# Recognizing a charged and aromatic site on a sulfurtransferase

A surface that mixes long, positively charged side chains with aromatic and aliphatic ones poses an awkward chemical problem. Charged groups give up favorable interactions with water when a partner covers them, whereas nonpolar groups benefit from being covered. A binder has to reconcile these demands within a small area.

The target here was a sulfurtransferase from Pseudomonadota, possibly a single domain of the protein. Structures and binding outcomes alike were predictions drawn from modeled interfaces, and none was measured.

Target sequence: MEKDATLEQLARDEEGFLLDPNDWHPGLMAPLAAECGLELTPERLTVIRFIRDYYERHHSVPEARILLRHLRDIWGEEKATRRYLYRLFPYGYGQQACKIAGMRKPRKLMLDV

Starting minibinder, 86 residues: QKASRKEALEYTEDAIEDIQAFAEVMESKDSEKLFKAFEKEAYRMLIKALKEGKSLEEVEDDIADLFNYYKEEIRKAAEEEKKKKQ

Backbone model:
Amino acid sequence: MEKDATLEQLARDEEGFLLDPNDWHPGLMAPLAAECGLELTPERLTVIRFIRDYYERHHSVPEARILLRHLRDIWGEEKATRRYLYRLFPYGYGQQACKIAGMRKPRKLMLDV
Amino acid sequence: QKASRKEALEYTEDAIEDIQAFAEVMESKDSEKLFKAFEKEAYRMLIKALKEGKSLEEVEDDIADLFNYYKEEIRKAAEEEKKKKQ
Repeated sequence: MEKDATLEQLARDEEGFLLDPNDWHPGLMAPLAAECGLELTPERLTVIRFIRDYYERHHSVPEARILLRHLRDIWGEEKATRRYLYRLFPYGYGQQACKIAGMRKPRKLMLDV
Repeated sequence: QKASRKEALEYTEDAIEDIQAFAEVMESKDSEKLFKAFEKEAYRMLIKALKEGKSLEEVEDDIADLFNYYKEEIRKAAEEEKKKKQ
């Protein structure tokens, strides 16, 4: 039942983050990205999926340096920068990528998002 | 419990690197000034917090509040500059 839940049916905070990351399913990525005004390009999906997979394994959001290390391995050094992440997610990957990945609002800045 | 100097410094410098990247992407005249103000105030806040014996969590909360304030100010300045060019 919950895997078919629409975004409107789920508990969210005032900024639109899911209150329970376990309510997330892949079908929520499109409406969440639309709320952020973002198109789900392959590069944005790569980041969102990494955050989700990391959460599934560690029950936490990856720090920026962990994400950047992963991006360096797959995209090379020029695209493994905080600047490139801000081009993908203009308001920050914590505010946008983590939201689309179904995380709660990060308490700390993106270092521990 | 008192914050480890190393951990608190690392957190603060990571915040500085992040907001510097944000300011660069915004490409606003005021973004660089706001970033420099954040950097100065963040180090001052860190030094004060360590002298006061704050926990790592308290230091992180202080720096995160400052970061979020300046990030919003940078965003607003860039949007205002964009409107003036329209």

The target presented R82, R83, Y86 and R87 on a helical face, with Y91 and the stretch from R107 to D112 in loops. In the starting design, binder helix 1 laid D18, A21, F22 and V25 against that face. Binder helix 3 reached the loops through E57, E60, D61, F67 and R75, and met target Y86 through K71. Every replacement below was made in the binder, starting from the running best.

## The helical face and the basic loop

In round 1, Y11N+D18S+V25A+D61N was predicted to come out behind the starting design. Binder S18 still hydrogen-bonded to target Y86 but could not form the aspartate's salt bridge with R82. Neutral N61 lost target R107, and A25 only grazed the face that valine had covered. The pose shifted, bringing binder N11 and D14 to target R65, but these new polar contacts apparently did not compensate.

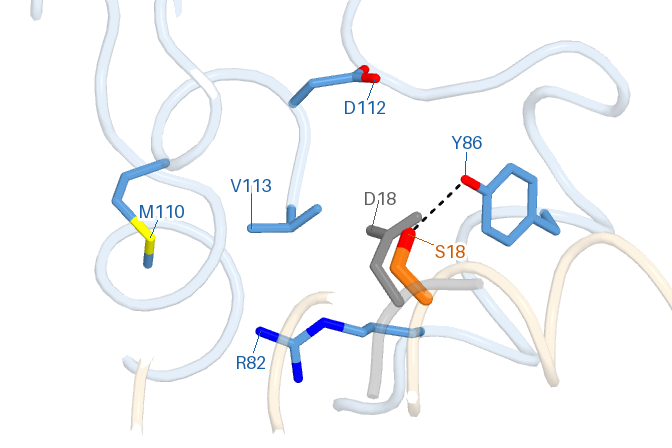
D18S near target R82, Y86 and V113, with the old side chain in gray, the new one in orange and target residues in blue. In every panel, a dashed line is a polar contact in that particular model; some don't hold up in repeat predictions, and the text doesn't count them.

Round 2 introduced E57D+E60Q+A64S+K71M, and predicted affinity increased. The shorter D57 traded target R107 for a salt bridge with K108, which binder D61 now also engaged. Q60 rested against K108 without a charge, and S64 gained packing on target L109. M71 gave up the lysine's hydrogen bond to target Y86 but still lay against the ring, plausibly at a lower cost in lost hydration. Binder D18 also gained contacts with target Y93 and L111. No replacement could be credited alone, and all four were carried forward in the new running best.

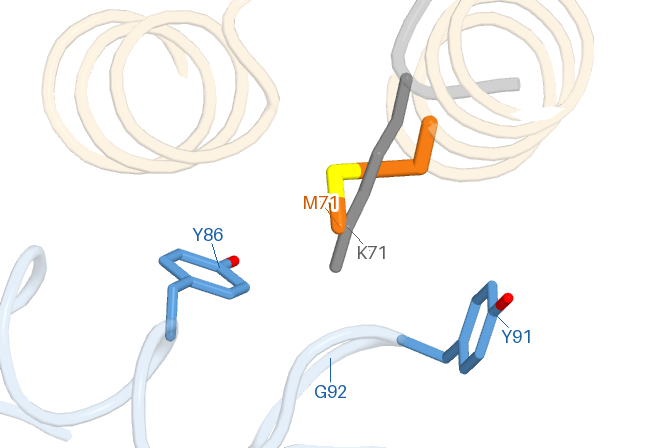
K71M beside target Y86, Y91 and G92.

For A15G+A21I+D57F+E79Y, in round 3, the prediction was that binding deteriorated sharply. Binder I21 added contact with target Y86, but neighboring V25 lost its packing on R83 and R87. F57 forfeited the salt bridge to target K108, and Y79 lost the glutamate's hydrogen bond to Y91. Glycine at position 15 may also have loosened helix 1.

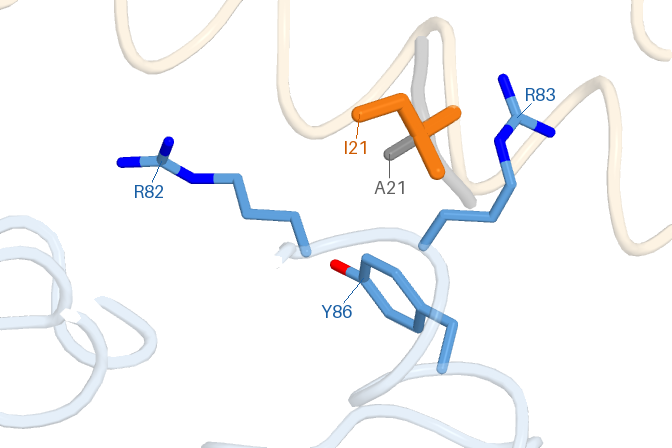
A21I against target R82, R83 and Y86.

The round 4 variant, E10S+A15L+V25A+R75L, was expected to show weaker binding than the running best. Alanine was again too short to reproduce the packing of V25, and L75 lost the arginine's contact with target Y91. Binder L15 settled against target M110 in a shifted pose, while binder Y11, D14 and D18 all let go of target L111. The added bulk at position 15 may have displaced the helix.

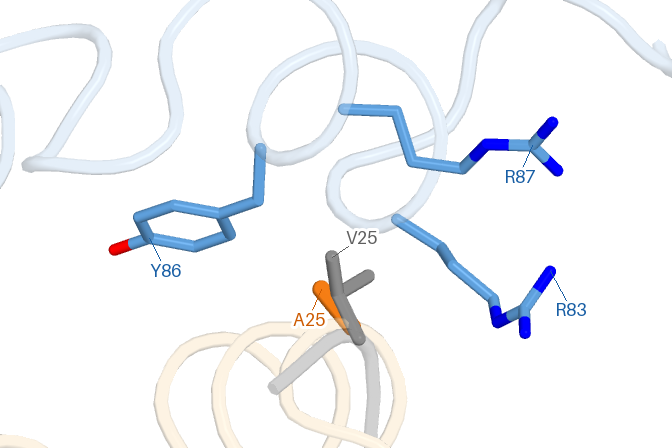
V25A opposite target R83, Y86 and R87.

Round 5's Q60E+D61E+S64L+E79F was judged a loss for predicted binding. Binder E60 regained a salt bridge with target K108, but E61, only a methylene longer than aspartate, no longer paired with R107 or K108. L64 reached the same target L109 as serine had, and F79 could not hydrogen-bond to Y91. The reach of a carboxylate seemed to matter as well as its charge.

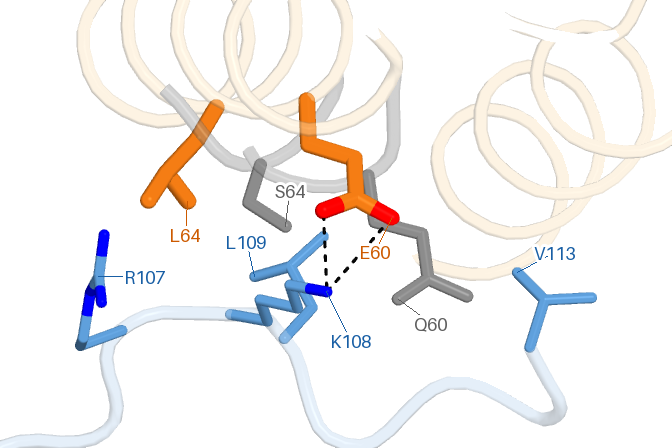
Q60E and S64L near target R107, K108, L109 and V113.

## Around target Y86 and its neighboring arginines

In round 6, the model placed F22L+S64V+N68A behind the running best. Binder L22 covered target Y86 as phenylalanine had. V64, although more hydrophobic than serine, lost steady contact with target L109, and A68 gave up a faint contact there. Binder D18 also lost its hydrogen bond to target Y93. The cost could not be assigned to any one replacement.

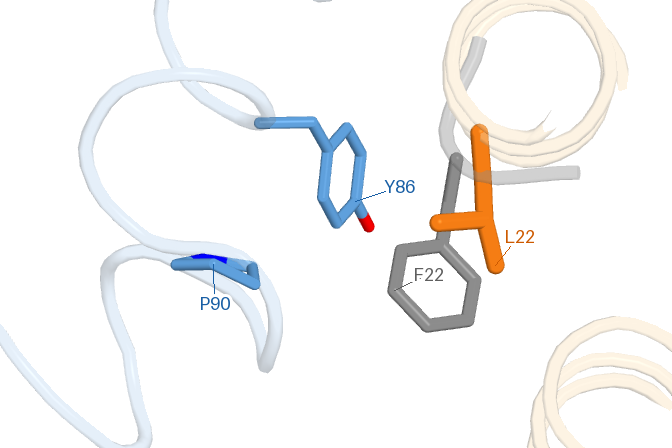
F22L beside target Y86 and P90.

With E7D+E17M+D57L, in round 7, computed affinity decreased steeply. Binder E17 had formed a salt bridge with target R82, and D57 with K108, whereas methionine and leucine merely brushed those partners. Position 7 lost only a marginal contact with target V113. The likeliest explanation was that both helices had surrendered charge pairing without gaining useful packing.

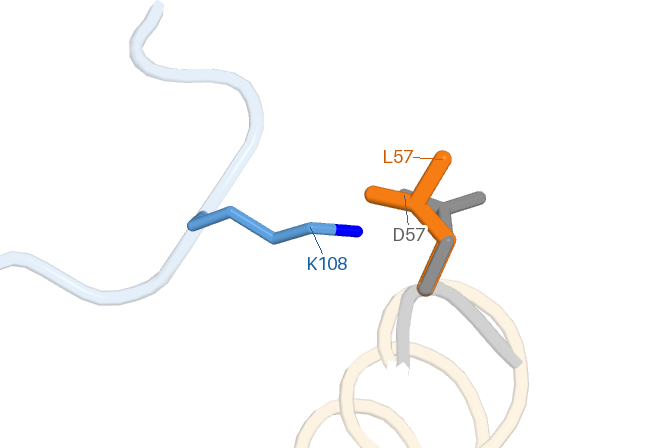
D57L near target K108, with the old binder laid onto the new pose.

Round 8 brought Y11M+D18E+F67V+M71Q, and modeled binding deteriorated severely. No reliable complex emerged, so only the former contacts could be read. Binder Y11 had hydrogen-bonded to the backbone of target L109, F67 had covered that leucine, and M71 had lain on Y86. D18 had linked target R82, Y86 and Y93, an arrangement that the longer glutamate may have been unable to keep.

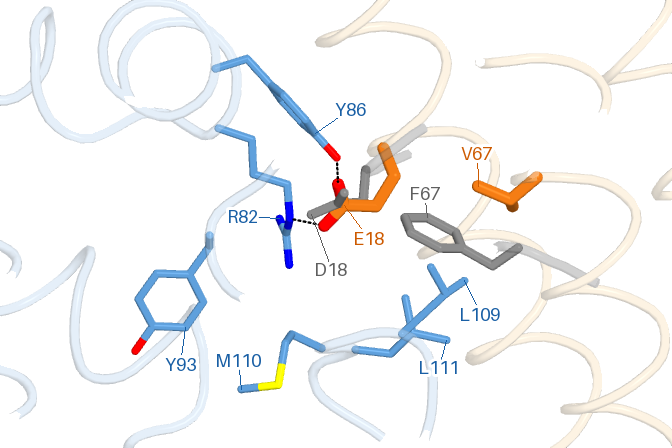
D18E and F67V with target R82, Y86, Y93, L109, M110 and L111.

D18I+F22W+E24D+N68V, in round 9, was expected to bind far more weakly than the running best. Its placement on the target was uncertain. Isoleucine could supply neither the charge nor the hydrogen bonds of binder D18, and tryptophan may have crowded target Y86. Shortening binder E24 also put its salt bridge with target R83 at risk.

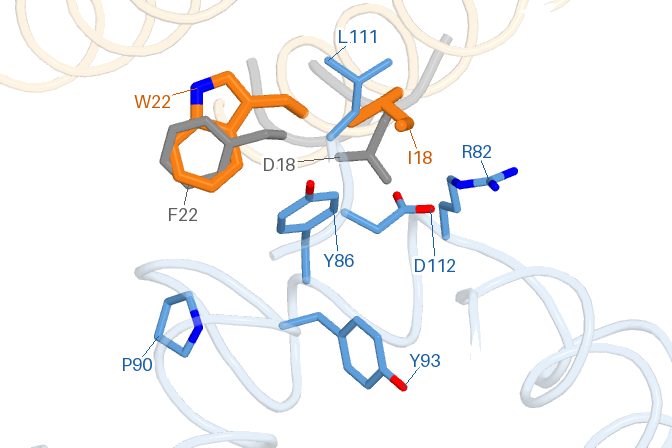
D18I and F22W near target R82, Y86, P90, Y93 and L111.

In round 10, E17M+V25I+D57E counted as a predicted setback. Binder M17 packed against target R82, whose charge was now met by binder D14, and I25 extended the valine's contacts to Y86. E57 switched from target K108 to R107, while binder D61 lost K108 and D18 lost L111. The decline was milder than in round 7, which also included E17M, consistent with a benefit from keeping an acid at position 57.

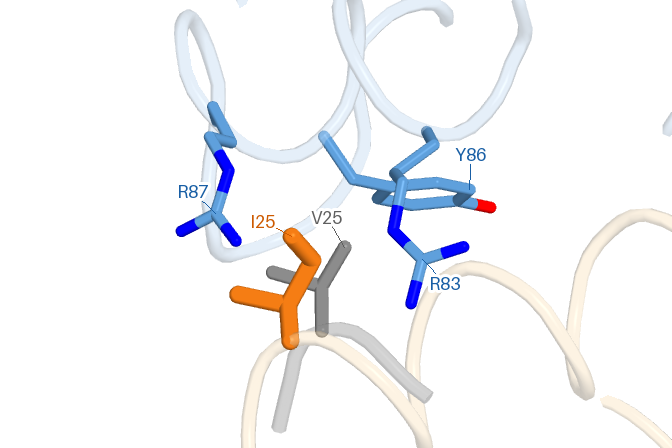
V25I against target R83, Y86 and R87.

Round 11's E10K+A21G+E24Y was forecast to finish far behind the running best. Binder K10 brought a positive charge close to target R65. G21 lacked the methyl group that had nestled against target R82 and R83, and Y24 kept contact with R83 but lost the salt bridge. Repulsion, poorer packing and a more flexible helix could all have contributed.

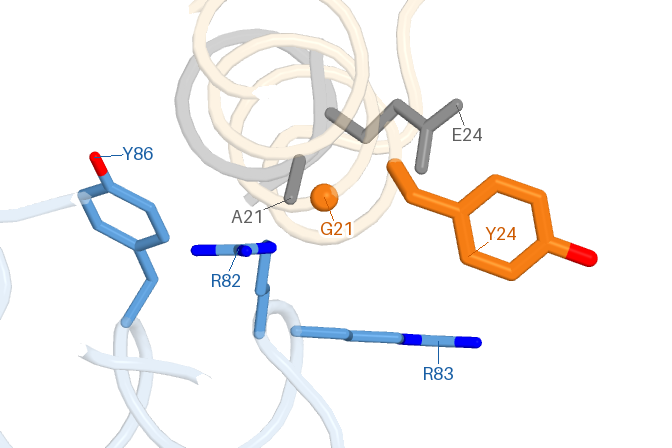
A21G and E24Y facing target R82, R83 and Y86.

## The P90–Y91 loop and the adjoining surface

Round 12 tested E10Q+F22L+R75H, and modeled affinity rose above that of the running best. Where arginine had rested on target Y91, binder H75 packed on both P90 and Y91 and hydrogen-bonded to the P90 backbone. A compact ring with a polar nitrogen plausibly suited this loop, and binder M71 now reached Y91 too. L22 preserved contact with target Y86, Q10 had no steady partner, and binder D18 lost its hydrogen bond to target Y93. Histidine offered the clearest explanation, although it was not tested alone. All three replacements were retained in the new running best.

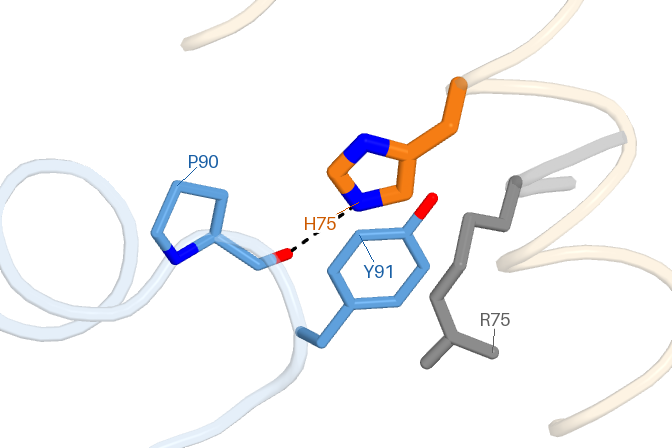
R75H beside target P90 and Y91.

The verdict on D18I+A21K+E24T, in round 13, was a severe deterioration in predicted binding. The model could not settle on a binding arrangement. As in round 9, isoleucine removed the carboxylate that joined target R82 and Y86. Lysine at binder position 21 presumably added bulk and positive charge where alanine had fitted against target R82 and R83, whereas E24 had by now only a faint contact to lose.

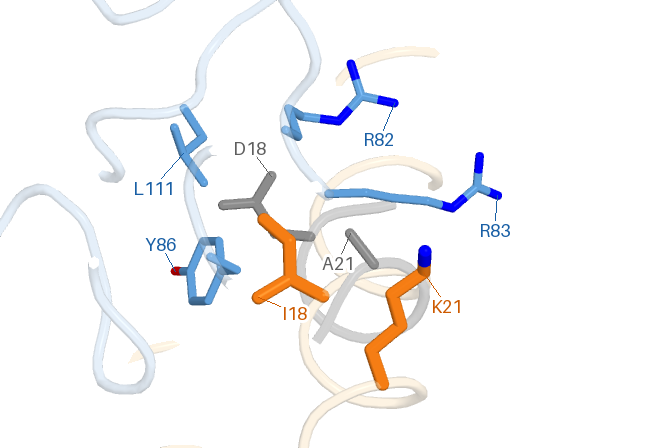
D18I and A21K with target R82, R83, Y86 and L111.

Round 14's I19A+Q60E+S64A was expected to show weaker binding than the running best. Binder E60 again formed a salt bridge with target K108, and A64 still touched L109, but binder M71 lost target Y91. Position 19 had no steady target contact before or after, so any effect was probably indirect, through the binder's own packing. As in round 5, restoring the salt bridge at position 60 was not enough.

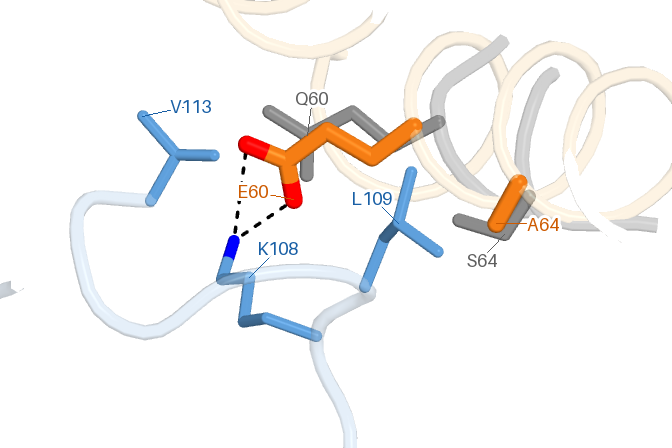
Q60E and S64A near target K108, L109 and V113.

In round 15, A15D+L22E+V25I+E72Q amounted to a heavy loss in computed binding. No dependable pose was obtained. Acids now stood where binder A15 had grazed target L111 and L22 had covered Y86, and burying them beside these side chains was probably costly. V25I had been compatible with a defined complex in round 10, and E72 had only skimmed target Y91.

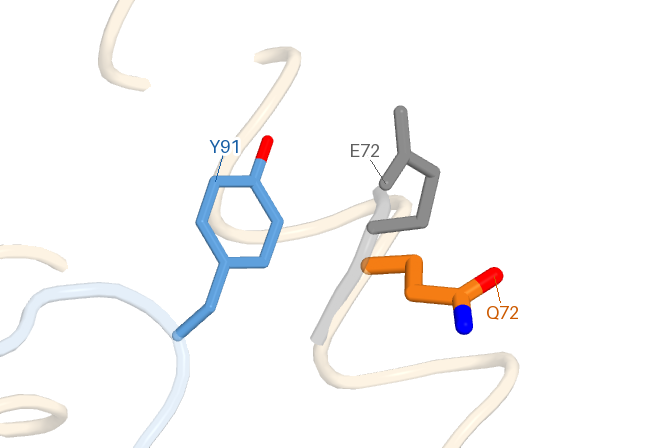
E72Q near target Y91, with the variant laid onto the earlier design's pose.

L22P+E24I+M26I+E72R, in round 16, was predicted to fall well behind the running best. Here too, the complex could not be modeled with confidence. Binder positions 24, 26 and 72 had made only glancing contacts, but L22 had sat on target Y86. Proline lacks the amide hydrogen needed within a helix and may have distorted this part of the binding face.

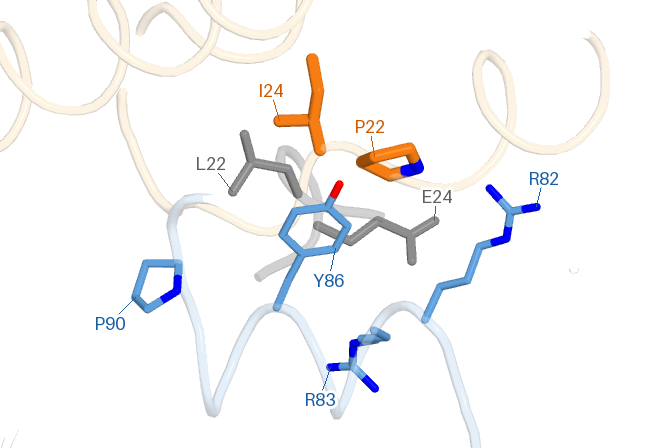
L22P and E24I near target R82, R83, Y86 and P90, with the variant laid onto the earlier design's pose.

## Along the L109–D112 stretch and back to Y91

With D14F+M71F+E72D, in round 17, predicted affinity roughly matched that of the running best. Binder F14 removed a like-charge encounter with target D112, packed on target A64, R82 and L111, and made a backbone hydrogen bond to R82. F71 covered the same target tyrosines as methionine, while D72 lost a faint contact with Y91. The contacts did not explain why the added packing brought no gain, and the running best stayed unchanged.

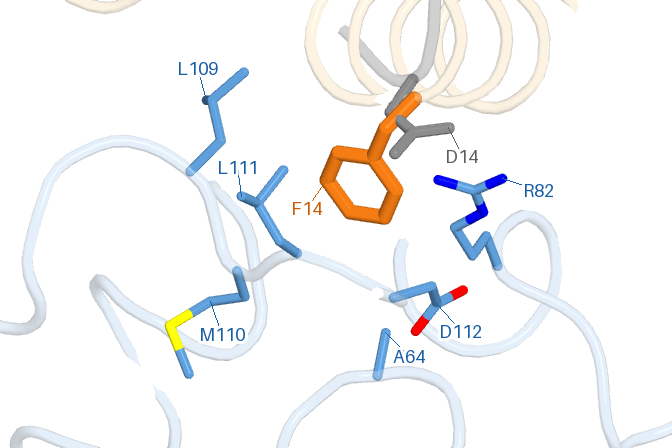
D14F among target A64, R82, L109, M110, L111 and D112.

For V59I+S64K+H75F, in round 18, the forecast was a marked deterioration in binding. The variant had no trustworthy placement on the target. Phenylalanine kept a ring at binder position 75 but could not make the histidine's hydrogen bond to target P90. K64 put a long cation where serine had met target L109, near the basic R107 and K108. V59 had made no steady contact with the target.

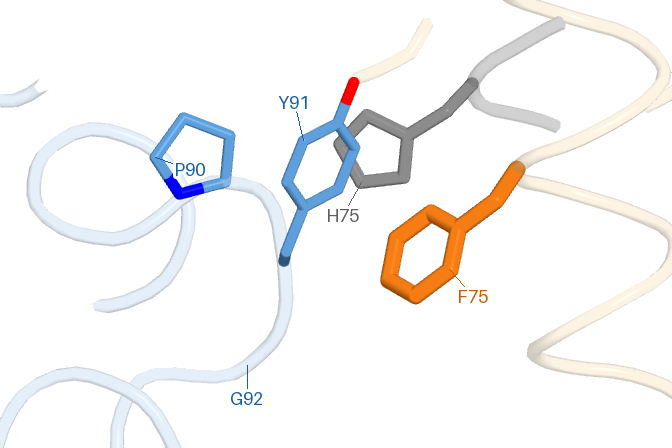
H75F beside target P90, Y91 and G92.

Round 19's A15K+D57K+F67M was expected to bind much more weakly than the running best. Binder K15 gained a salt bridge with target D112, but reversing the charge at position 57 abolished the one with R107. M67 did not maintain the phenylalanine's packing on target L109. Binder D18 also lost its hydrogen bond to target Y86, and Q60 left K108, so the new ion pair was apparently outweighed.

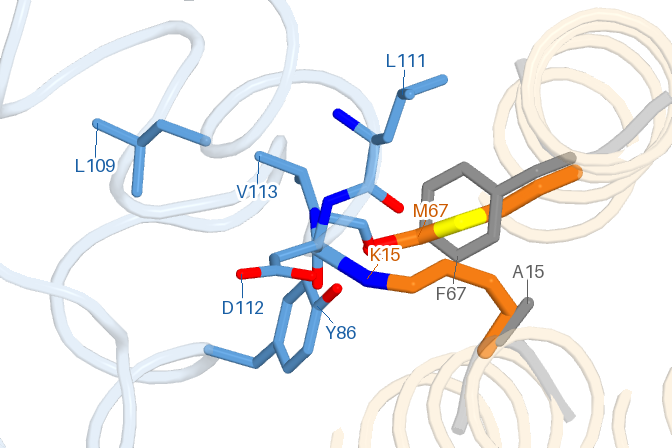
A15K and F67M near target Y86, L109, L111, D112 and V113.

## What the site asked of a binder

The best design overall came from round 12 and carried E10Q+F22L+E57D+E60Q+A64S+K71M+R75H. It was predicted to bind far better than the starting design, with a confidently modeled interface.

Final sequence: QKASRKEALQYTEDAIEDIQALAEVMESKDSEKLFKAFEKEAYRMLIKALKEGKSLDEVQDDISDLFNYYMEEIHKAAEEEKKKKQ

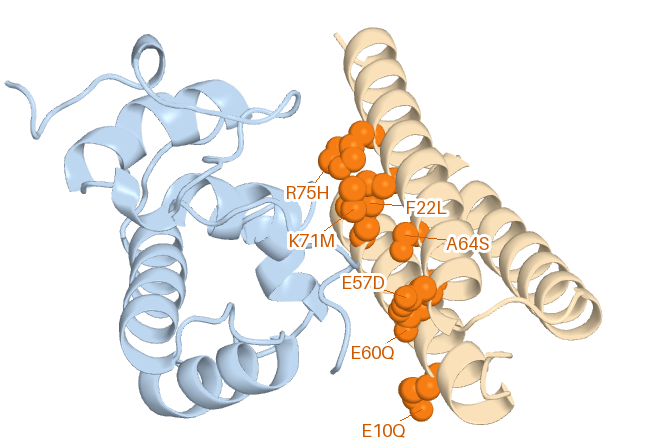
The whole final complex, with the target in pale blue, the binder in pale orange and side chains that differ from the start as orange spheres.

Because replacements came in groups, the preferences at individual positions remained inferences. On binder helix 1, the predictions favored a short acid at position 18, bridging target R82 and Y86, supported by E17 against R82. Small A21 and nonpolar L22 and V25 covered the helical face, while binder Y11 held the backbone of target L109 and packed on L111.

On binder helix 3, the predictions favored aspartates at 57 and 61 for target R107 and K108, with neutral glutamine at 60. Small S64 and aromatic F67 met target L109. Position 71 suited a nonpolar side chain, methionine or possibly phenylalanine, across target Y86 and Y91, and position 75 suited a histidine able to both pack and hydrogen-bond at P90.

The predictions argued against removing the acids at binder positions 18 and 57, placing positive charge near the target's basic residues, putting charge or proline at position 22, and introducing glycine into helix 1. They favored side chains whose length and polarity matched their partners, since an added salt bridge or extra bulk often accompanied losses elsewhere in the interface.